The target is a KTSC domain-containing protein from Alphaproteobacteria.

Target sequence: MVWLDSEAIARAEYDGEDATLFIWFRGNERPYAYYAVPEEIFHALCEAESKGRFVQEHIIDRYQYAPP

Starting antibody Fv, numbered sequentially along its heavy (H:) and light (L:) chains: VH: EVQLVESGGGLVQPDGSLRLSCAVSGYSDFSSLALNWIRQAPGKGLEWVASVTMAGILLYNPSVKGRITISRDDSKNTFYLQMNSLRAEDTAVYYCARNDGPGRGLAMDVWGQGTLVTVSS VL: DIQLTQSPSSLSASVGDRVTITCRASQSLSRHGYEFLNWYQQKPGKAPKLLIYAADNLESGVPSRFSGSGSGTDFTLTISSLQPEDFATYYCQQYKKLRLTFGQGTKVEIK

This is the structural model for those sequences.
């Protein structure tokens, strides 16, 4: 679980065993669950200058998910 | 309306090879389509074989890794399942099935009719 | 790997009966309030058909007599009043782990 310094994203958690990326957007109590996400994508999210832009460009519309 | 049609099944000798096709029609954005291959041996249950995700990531059941390869041809809107070193245990009906939209997890909402692969003794 | 065990393996029932099928997972299918389990129906000679996704969400076009419930390791598919078209085999499927697995199936037959 990682707390992110981002206006759009409050925190992220990556479950390496299940390859599932959980993203809590600000204003949501429950996360989106993104499936079959490579671990290097999670690491890149954590290092991105803009977490919100990273998610828009590399995660949204790229992975199957369950909404909160 | 999205439709999936499998083809390429048939009788094959042990240690032989076969390529299955899954043709997609119905105006989907093929390049972002997530697809799964599921098989069912006669009188048995369902077993996951391989998938390609929306991101193009290839996933394989460990039981078939190294013998089975999934691929796609975007110009023909077709996915392929290349099957090598076939054994009697590979005898099954092979289905392709897509995941419904990104917001539905990994639910498989559209399935083809299946194609039978028989590996002779 | 996550094993799914369905109970019963088969059952005989009459039209109008309430039918309950269980699916037990070898590990929890829950995370952050999500249940990573789907249900499918398969009639002889046909491909499986999605009934329920994420444990309790009814797929569009599926009759309301079907419902799903459960969490963690124990899940239930219920048919409130069995109809002639419901005689089929039912499978649960987990997607918590990348290696997708199905239950062994429950065959519902006419009594």
């Amino acid at each position: 679980m990682v707390w992110l310094d981002s206006e759009a994203i409050a925190r992220a958690e990556y479950d390496g065993e299940d390859a599932t990326l959980f993203i809590w957007f600000r204003g949501n109590e429950r996360p989106y669950a993104y499936y079959a996400v490579p671990e290097e994508i999670f690491h890149a999210l954590c290092e991105a200058e803009s977490k919100g832009r990273f998610v828009q460009e590399h995660i949204i519309d790229r992975y199957q998910y369950a909404p909160p | 309306e999205v439709q999936l049609v499998e083809s390429g099944g048939g009788l094959v000798q042990p240690d032989g090879s076969l390529r299955l096709s899954c043709a997609v029609s119905g105006y989907s954005d093929f390049s972002s389509l997530a697809l799964n291959w599921i098989r069912q041996a006669p009188g048995k249950g369902l077993e996951w074989v391989a998938s390609v995700t929306m991101a193009g990531i290839l996933l394989y059941n460990p039981s078939v890794k190294g013998r089975i390869t999934i691929s796609r041809d975007d110009s023909k809107n077709t996915f392929y399942l290349q099957m090598n070193s076939l054994r009697a245990e590979d005898t099954a009906v092979y289905y392709c099935a897509r995941n419904d939209g990104p917001g539905r997890g990994l639910a498989m909402d559209v399935w083809g009719q299946g194609t039978l692969v028989t590996v002779s003794s | 790997d996550i094993q799914l065990t369905q109970s019963p393996s088969s059952l005989s029932a009459s039209v109008g009966d309430r039918v309950t099928i269980t699916c037990r997972a070898s590990q929890s299918l829950s995370r952050h309030g999500y249940e990573f389990l789907n249900w499918y129906q398969q009639k002889p000679g046909k491909a499986p058909k999605l009934l329920i996704y994420a444990a309790d969400n009814l797929e569009s076009g599926v009759p309301s007599r079907f419902s799903g419930s459960g969490s963690g390791t124990d899940f239930t598919l219920t048919i409130s009043s069995l109809q002639p078209e419901d005689f089929a085999t039912y499978y649960c499927q987990q997607y918590k782990k990348l290696r997708l697995t199905f239950g062994q199936g429950t065959k519902v037959e006419i009594k």

All structures and outcomes here are computed predictions, not laboratory measurements.

## Round 1: L:His32 to Tyr

In CDR-L1, L:His32 hydrogen-bonded to the target's Glu13 and lay against Phe22, Trp24 and Pro31. With Tyr in its place, predicted binding was essentially unaffected.

Tyr kept those contacts and added a backbone hydrogen bond to the target's Arg30. Either polar aromatic ring seemed to suit the spot, and the starting design remained the baseline.

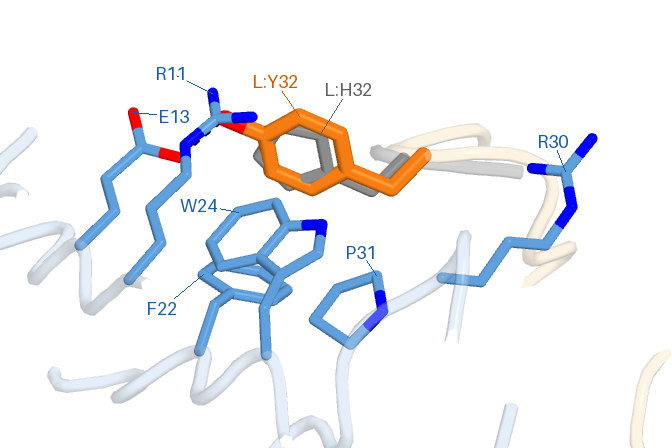
L:His32 to Tyr near the target's Glu13, Phe22, Trp24 and Pro31, with the old side chain gray, the new one orange and target residues blue. The close-ups each come from a single predicted structure, whose polar contacts are dashed; only those that persist from model to model count as bonds in the text.

## Round 2: H:Ser32 to Lys and H:Asn99 to Asp

H:Ser32 in CDR-H1 had no consistent target contact, while H:Asn99 in CDR-H3 rested against the target's Gln64. Together, the substitutions gave a better predicted binder and became the baseline.

Asp hydrogen-bonded to Gln64, Lys just grazed the target's Asp61, and CDR-H3's backbone bonds to the target's Tyr65 shifted. A carboxylate is a good partner for a glutamine amide, which may explain the gain, but neither substitution was tested alone.

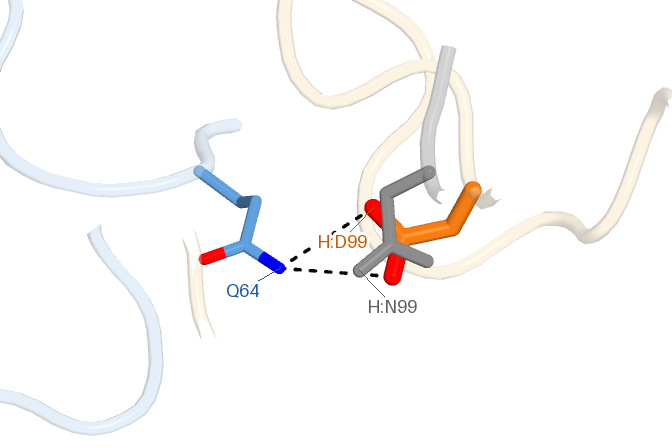
H:Asn99 to Asp beside the target's Gln64.

## Round 3: L:Phe36 to Leu

L:Phe36 in CDR-L1 sat against the target's Phe22 and Tyr35. In silico, the Leu variant's affinity declined, and it was dropped.

Leu hardly reached Tyr35, and L:Arg31 switched its salt bridge from the target's Glu13 to Asp18. Leu probably gave up aromatic packing without offering anything in exchange.

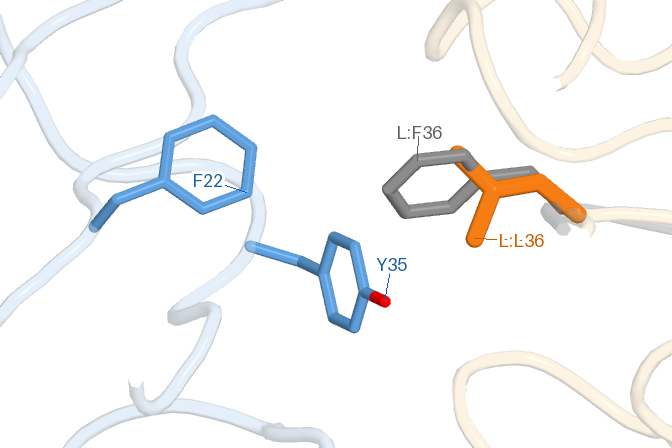
L:Phe36 to Leu with the target's Phe22 and Tyr35.

## Round 4: L:Lys96 to Ile

L:Lys96 in CDR-L3 formed a salt bridge with the target's Asp18. The Ile variant was predicted to bind more loosely than the baseline and was set aside.

Ile only brushed Asp18, and L:Arg31 again left Glu13 for Asp18. A hydrophobic group was probably a poor neighbor for that carboxylate.

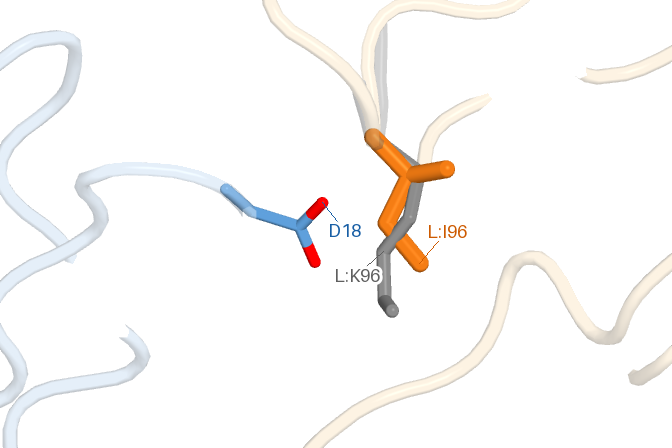
L:Lys96 to Ile beside the target's Asp18.

## Round 5: L:Phe36 to Asp

This round returned to L:Phe36, still lying against the target's Phe22 and Tyr35. With Asp there, expected binding was stronger, and the substitution joined the baseline.

Asp stayed against Tyr35 and hydrogen-bonded to it, something neither Phe nor Leu could do with its side chain. That bond plausibly outweighed the lost ring. Meanwhile, L:Arg31 traded the target's Glu13 for Asp18 and Thr20, and L:Lys96 lost its salt bridge, so that pairing was evidently dispensable here.

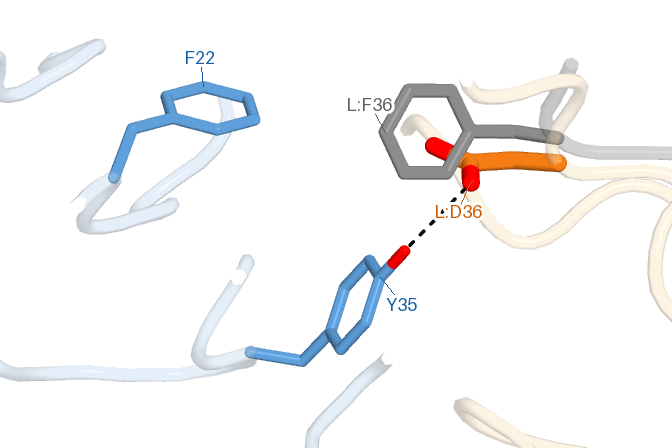
L:Phe36 to Asp with the target's Phe22 and Tyr35.

## Round 6: H:Pro102 to Tyr

By now, H:Pro102 in CDR-H3 made no lasting contact with the target. With Tyr, modelled binding was better, and the substitution was carried forward.

Tyr only skimmed the target's Tyr65, and CDR-L3 lost a little packing, so the contacts did not explain the gain. Removing proline's backbone constraint may have helped the loop.

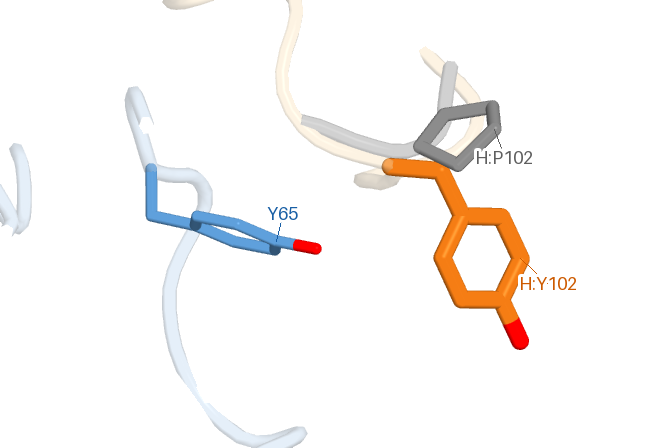
H:Pro102 to Tyr near the target's Tyr65.

## Round 7: H:Ala34 to Leu

H:Ala34 in CDR-H1 was tucked against the target's Gln64. Leu made a worse predicted binder and was not kept.

Leu still touched Gln64, and H:Lys32 gained a salt bridge to the target's Asp61 and a backbone bond to Gln64. However, H:Met54 and H:Asp99 lost their hydrogen bonds to Gln64, and H:Arg104 lost its backbone bond to the target's Tyr65. The extra bulk likely disturbed a closely fitted polar network.

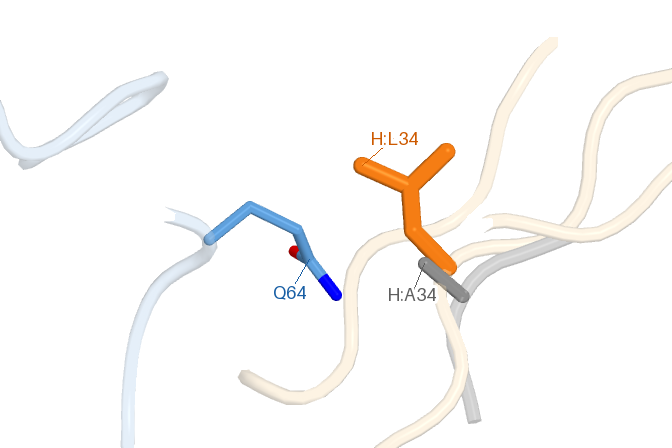
H:Ala34 to Leu beside the target's Gln64.

## Round 8: L:Arg31 to Leu and L:Lys96 to Glu

L:Arg31 in CDR-L1 made a salt bridge with the target's Asp15, hydrogen-bonded to Thr20 and leaned on Phe22. L:Lys96 had only slight contact with the target's Asp18. In silico, the double variant's affinity fell far below the baseline's, and it was discarded.

Leu touched Asp15 and Phe22 but made no polar bonds. Glu put a negative charge near Asp18, and neighboring L:Lys97 lost its salt bridge there. Both substitutions plausibly clashed with this acidic patch's preference for positive charge, though their effects could not be separated.

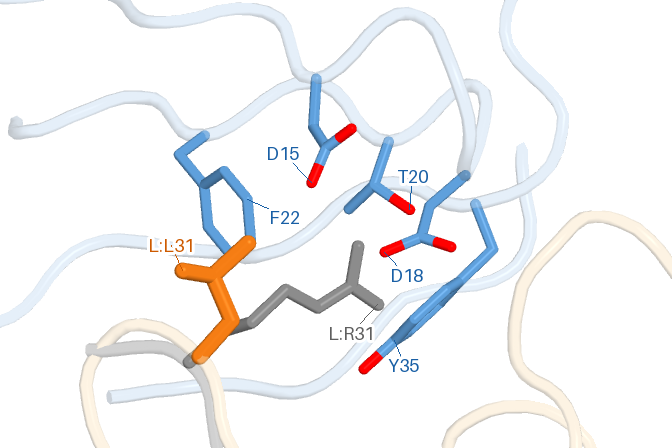
L:Arg31 to Leu among the target's Asp15, Asp18, Thr20 and Phe22.

## Round 9: L:Tyr34 to His

L:Tyr34 in CDR-L1 hydrogen-bonded to the backbone of the target's Pro31 and Pro67 and also contacted Ala33 and Ala66. The His variant was a tighter predicted binder and became the baseline.

His kept the Pro31 bond and both alanine contacts, let go of Pro67 and picked up the target's Phe22. The smaller ring may have fitted more snugly while still donating a hydrogen bond.

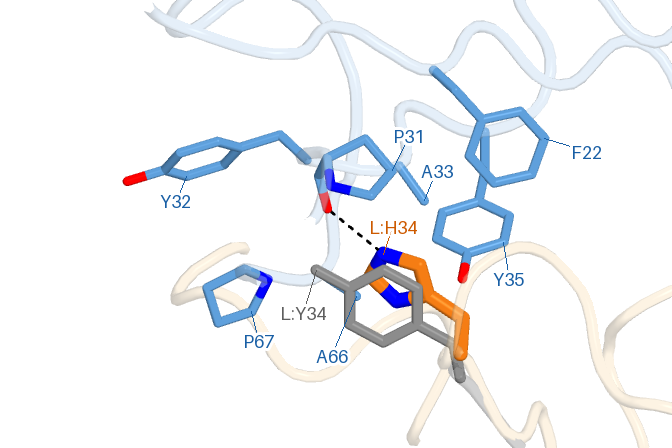
L:Tyr34 to His with the target's Phe22, Pro31, Ala33, Ala66 and Pro67.

## Round 10: H:Tyr102 to Ile

H:Tyr102 made only glancing contact with the target's Tyr65. With Ile, expected binding was on par with the baseline's, so Tyr stayed.

Ile was just as peripheral. This suggested that round 6 had owed more to losing proline than to gaining an aromatic ring.

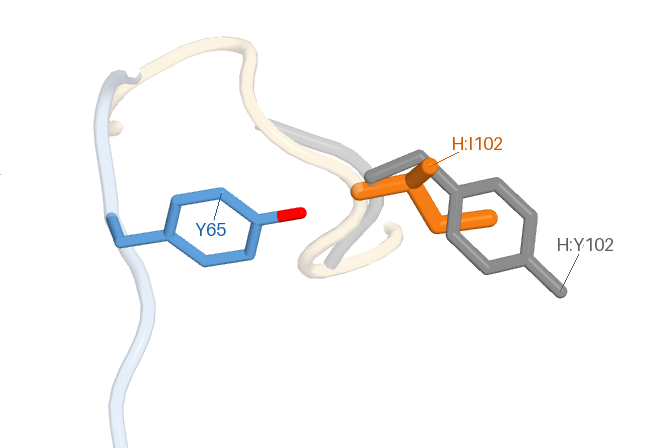
H:Tyr102 to Ile near the target's Tyr65.

## Round 11: H:Thr53 to Val and L:Gly33 to Pro

H:Thr53 in CDR-H2 lightly touched the target's Ala36 and Gln64, and L:Gly33 in CDR-L1 grazed the target's Arg30. Under the two substitutions, predicted binding was far worse, and neither was kept.

Val settled against Ala36, and Pro against Arg30 and Pro31, but L:His32 lost its hold on the target's Glu13 and Phe22. A rigid proline may have distorted CDR-L1, although Val could also have contributed.

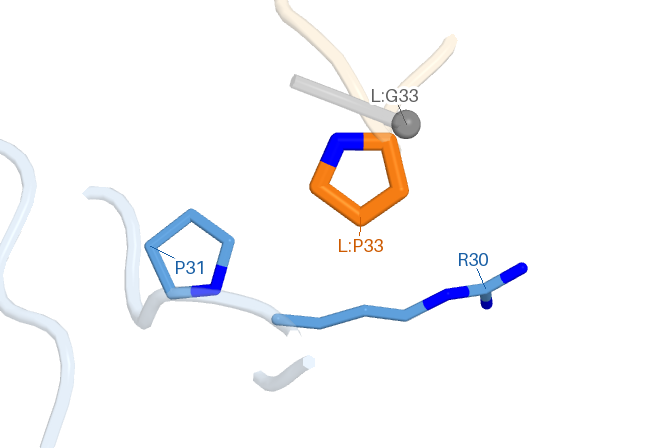
L:Gly33 to Pro beside the target's Arg30 and Pro31.

## Round 12: H:Gly101 to Met

H:Gly101 in CDR-H3 scarcely reached the target's Tyr65. Met brought no real change in predicted binding, and the baseline stood.

The longer side chain made no more contact than Gly had, so it probably pointed away from the target.

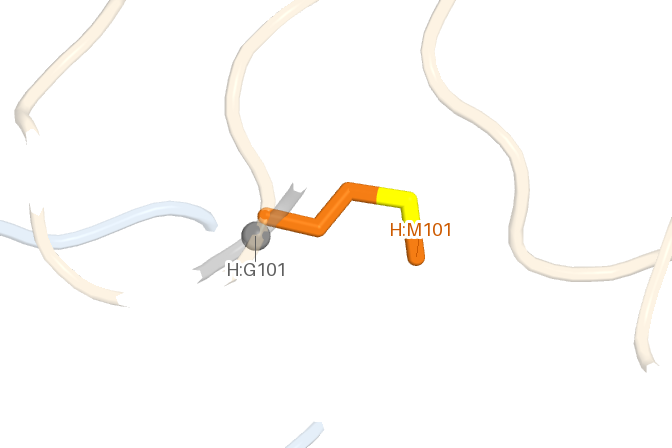
H:Gly101 to Met, with no target residue close enough to be drawn.

## Round 13: H:Arg104 to His

H:Arg104 in CDR-H3 shared a backbone-to-backbone hydrogen bond with the target's Tyr65. In silico, the His variant's affinity was level with the baseline's, so Arg remained.

His preserved the bond, and H:Gly101 and H:Gly103 added backbone bonds to Tyr65 without apparent benefit. The main chain seemed to do the work at this position.

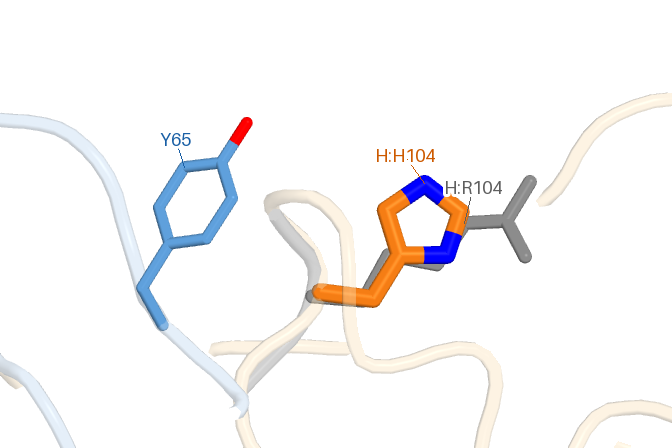
H:Arg104 to His beside the target's Tyr65.

## Round 14: H:Met54 to Gln and L:Lys97 to Arg

H:Met54 in CDR-H2 lay along the target's Asp61, Arg62 and Gln64, with a backbone bond to Gln64. L:Lys97 in CDR-L3 formed salt bridges with the target's Glu17 and Asp18. The double variant was predicted to bind about as tightly as the baseline and was not adopted.

Gln kept much of Met's footprint and hydrogen-bonded to the Asp61 backbone, while Arg retained the salt bridges. Each probably filled its predecessor's role, though opposing effects could have cancelled.

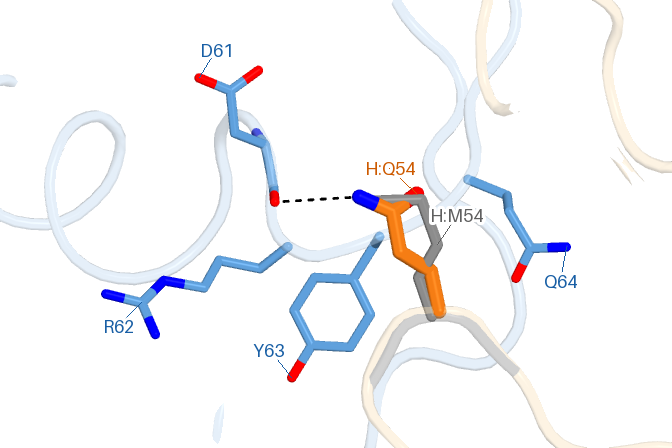
H:Met54 to Gln along the target's Asp61, Arg62, Tyr63 and Gln64.

## Round 15: L:Tyr95 to Val

L:Tyr95 in CDR-L3 rested on the target's Tyr35. For Val, expected binding was comparable, and the baseline was unchanged.

Val nearly lost touch with Tyr35, while L:Lys96 gained contact with the target's Asp18. The ring apparently contributed little, perhaps because L:Asp36 and H:Leu106 already engaged Tyr35.

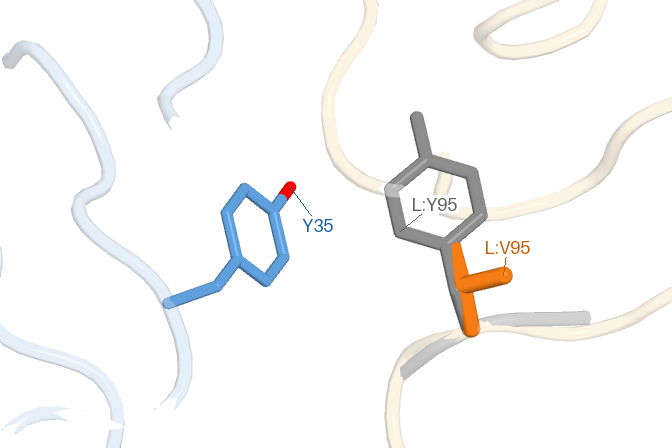
L:Tyr95 to Val beside the target's Tyr35.

## Round 16: H:Gly105 to Pro

H:Gly105 in CDR-H3 hydrogen-bonded to the target's Tyr65, backbone to backbone. Under Pro, modelled binding was about the same, and Gly was retained.

Proline has no backbone NH to donate, and that bond disappeared, as did H:Arg104's. In return, Pro nestled against the target's Tyr35, Gln64, Tyr65 and Ala66, while H:Gly101 and H:Gly103 took over the bonding to Tyr65. Gains and losses seemed to balance.

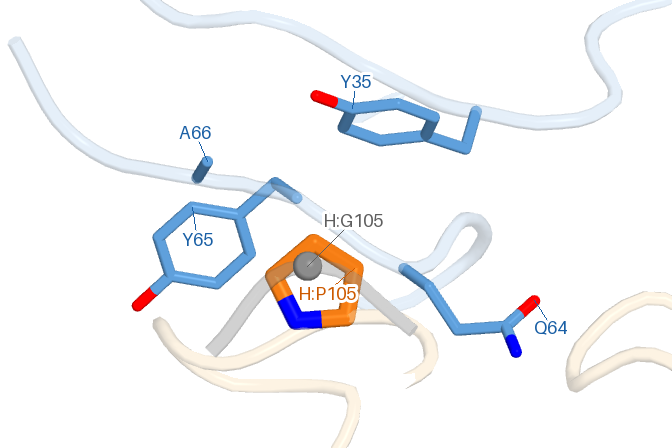
H:Gly105 to Pro among the target's Tyr35, Gln64, Tyr65 and Ala66.

## Round 17: L:His34 to Trp

L:His34 contacted the target's Phe22, Ala33 and Ala66 and hydrogen-bonded to the Pro31 backbone. Trp gave a weaker predicted binder and was dropped.

Trp lay against Ala66 and Pro67, giving up Phe22, Ala33 and the Pro31 bond. L:Arg31 also shifted from the target's Asp15 to Asp18. With His ahead of both Tyr and Trp, the site appeared to prefer a compact ring.

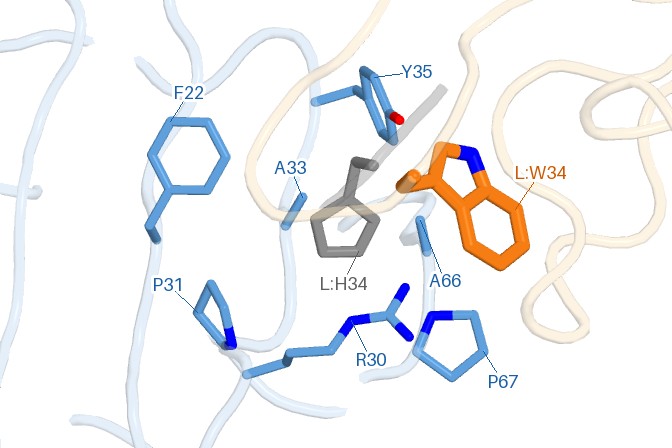
L:His34 to Trp with the target's Phe22, Pro31, Ala33, Ala66 and Pro67.

## Round 18: L:Gly33 to Arg

L:Gly33 had only marginal contact with the target's Arg30. In silico, the Arg variant's affinity matched the baseline's, and Gly stayed.

The new side chain lay against Arg30, where added packing may have offset repulsion between like charges. The position tolerated bulk, which fitted the idea that any harm from proline in round 11 came from its backbone constraint.

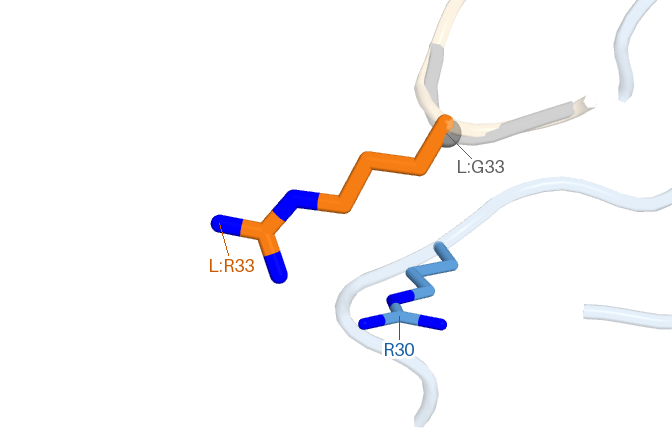
L:Gly33 to Arg beside the target's Arg30.

## The final design and what the target favors

The best design was the baseline set in round 9, carrying H:Ser32 to Lys, H:Asn99 to Asp, H:Pro102 to Tyr, L:Tyr34 to His and L:Phe36 to Asp. It was predicted to bind far better than the starting antibody, with a confidently modelled interface.

Final sequence: VH: EVQLVESGGGLVQPDGSLRLSCAVSGYSDFSKLALNWIRQAPGKGLEWVASVTMAGILLYNPSVKGRITISRDDSKNTFYLQMNSLRAEDTAVYYCARDDGYGRGLAMDVWGQGTLVTVSS VL: DIQLTQSPSSLSASVGDRVTITCRASQSLSRHGHEDLNWYQQKPGKAPKLLIYAADNLESGVPSRFSGSGSGTDFTLTISSLQPEDFATYYCQQYKKLRLTFGQGTKVEIK

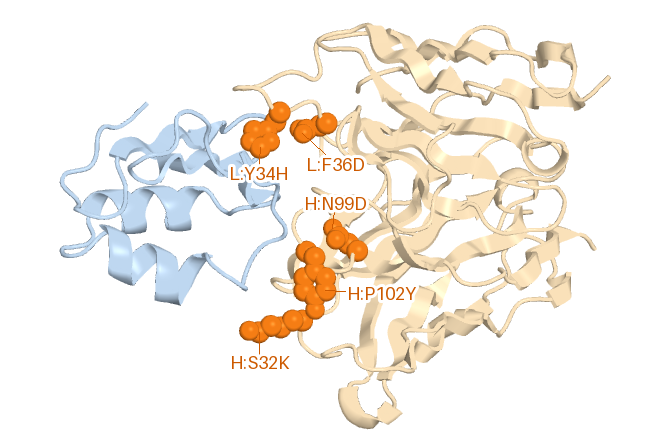
The final complex, with the target pale blue, the binder pale orange and side chains that differ from the start shown as orange spheres.

On the light chain, the predictions favored positive charge facing the target's Asp15, Glu17 and Asp18, supplied by L:Arg31 and L:Lys97. They also favored a polar ring at L:32 for the target's Glu13 and nearby aromatics, a compact His at L:34 bonding to its Pro31, and Asp at L:36 as a hydrogen-bond partner for its Tyr35.

On the heavy chain, the favored arrangement enclosed the target's Gln64 with a small H:Ala34, a hydrogen-bonding H:Asp99, and packing from H:Met54 and H:Leu106. The target's Tyr65 was held by CDR-H3 backbone bonds, which left latitude in the side chains at H:101, H:104 and H:105.

The predictions disfavored extra bulk at H:34 or L:34, Leu at L:36, Ile at L:96 and Pro at H:102. On the evidence of paired substitutions only, they also argued against Pro at L:33 and against making the residues facing the acidic patch less positive.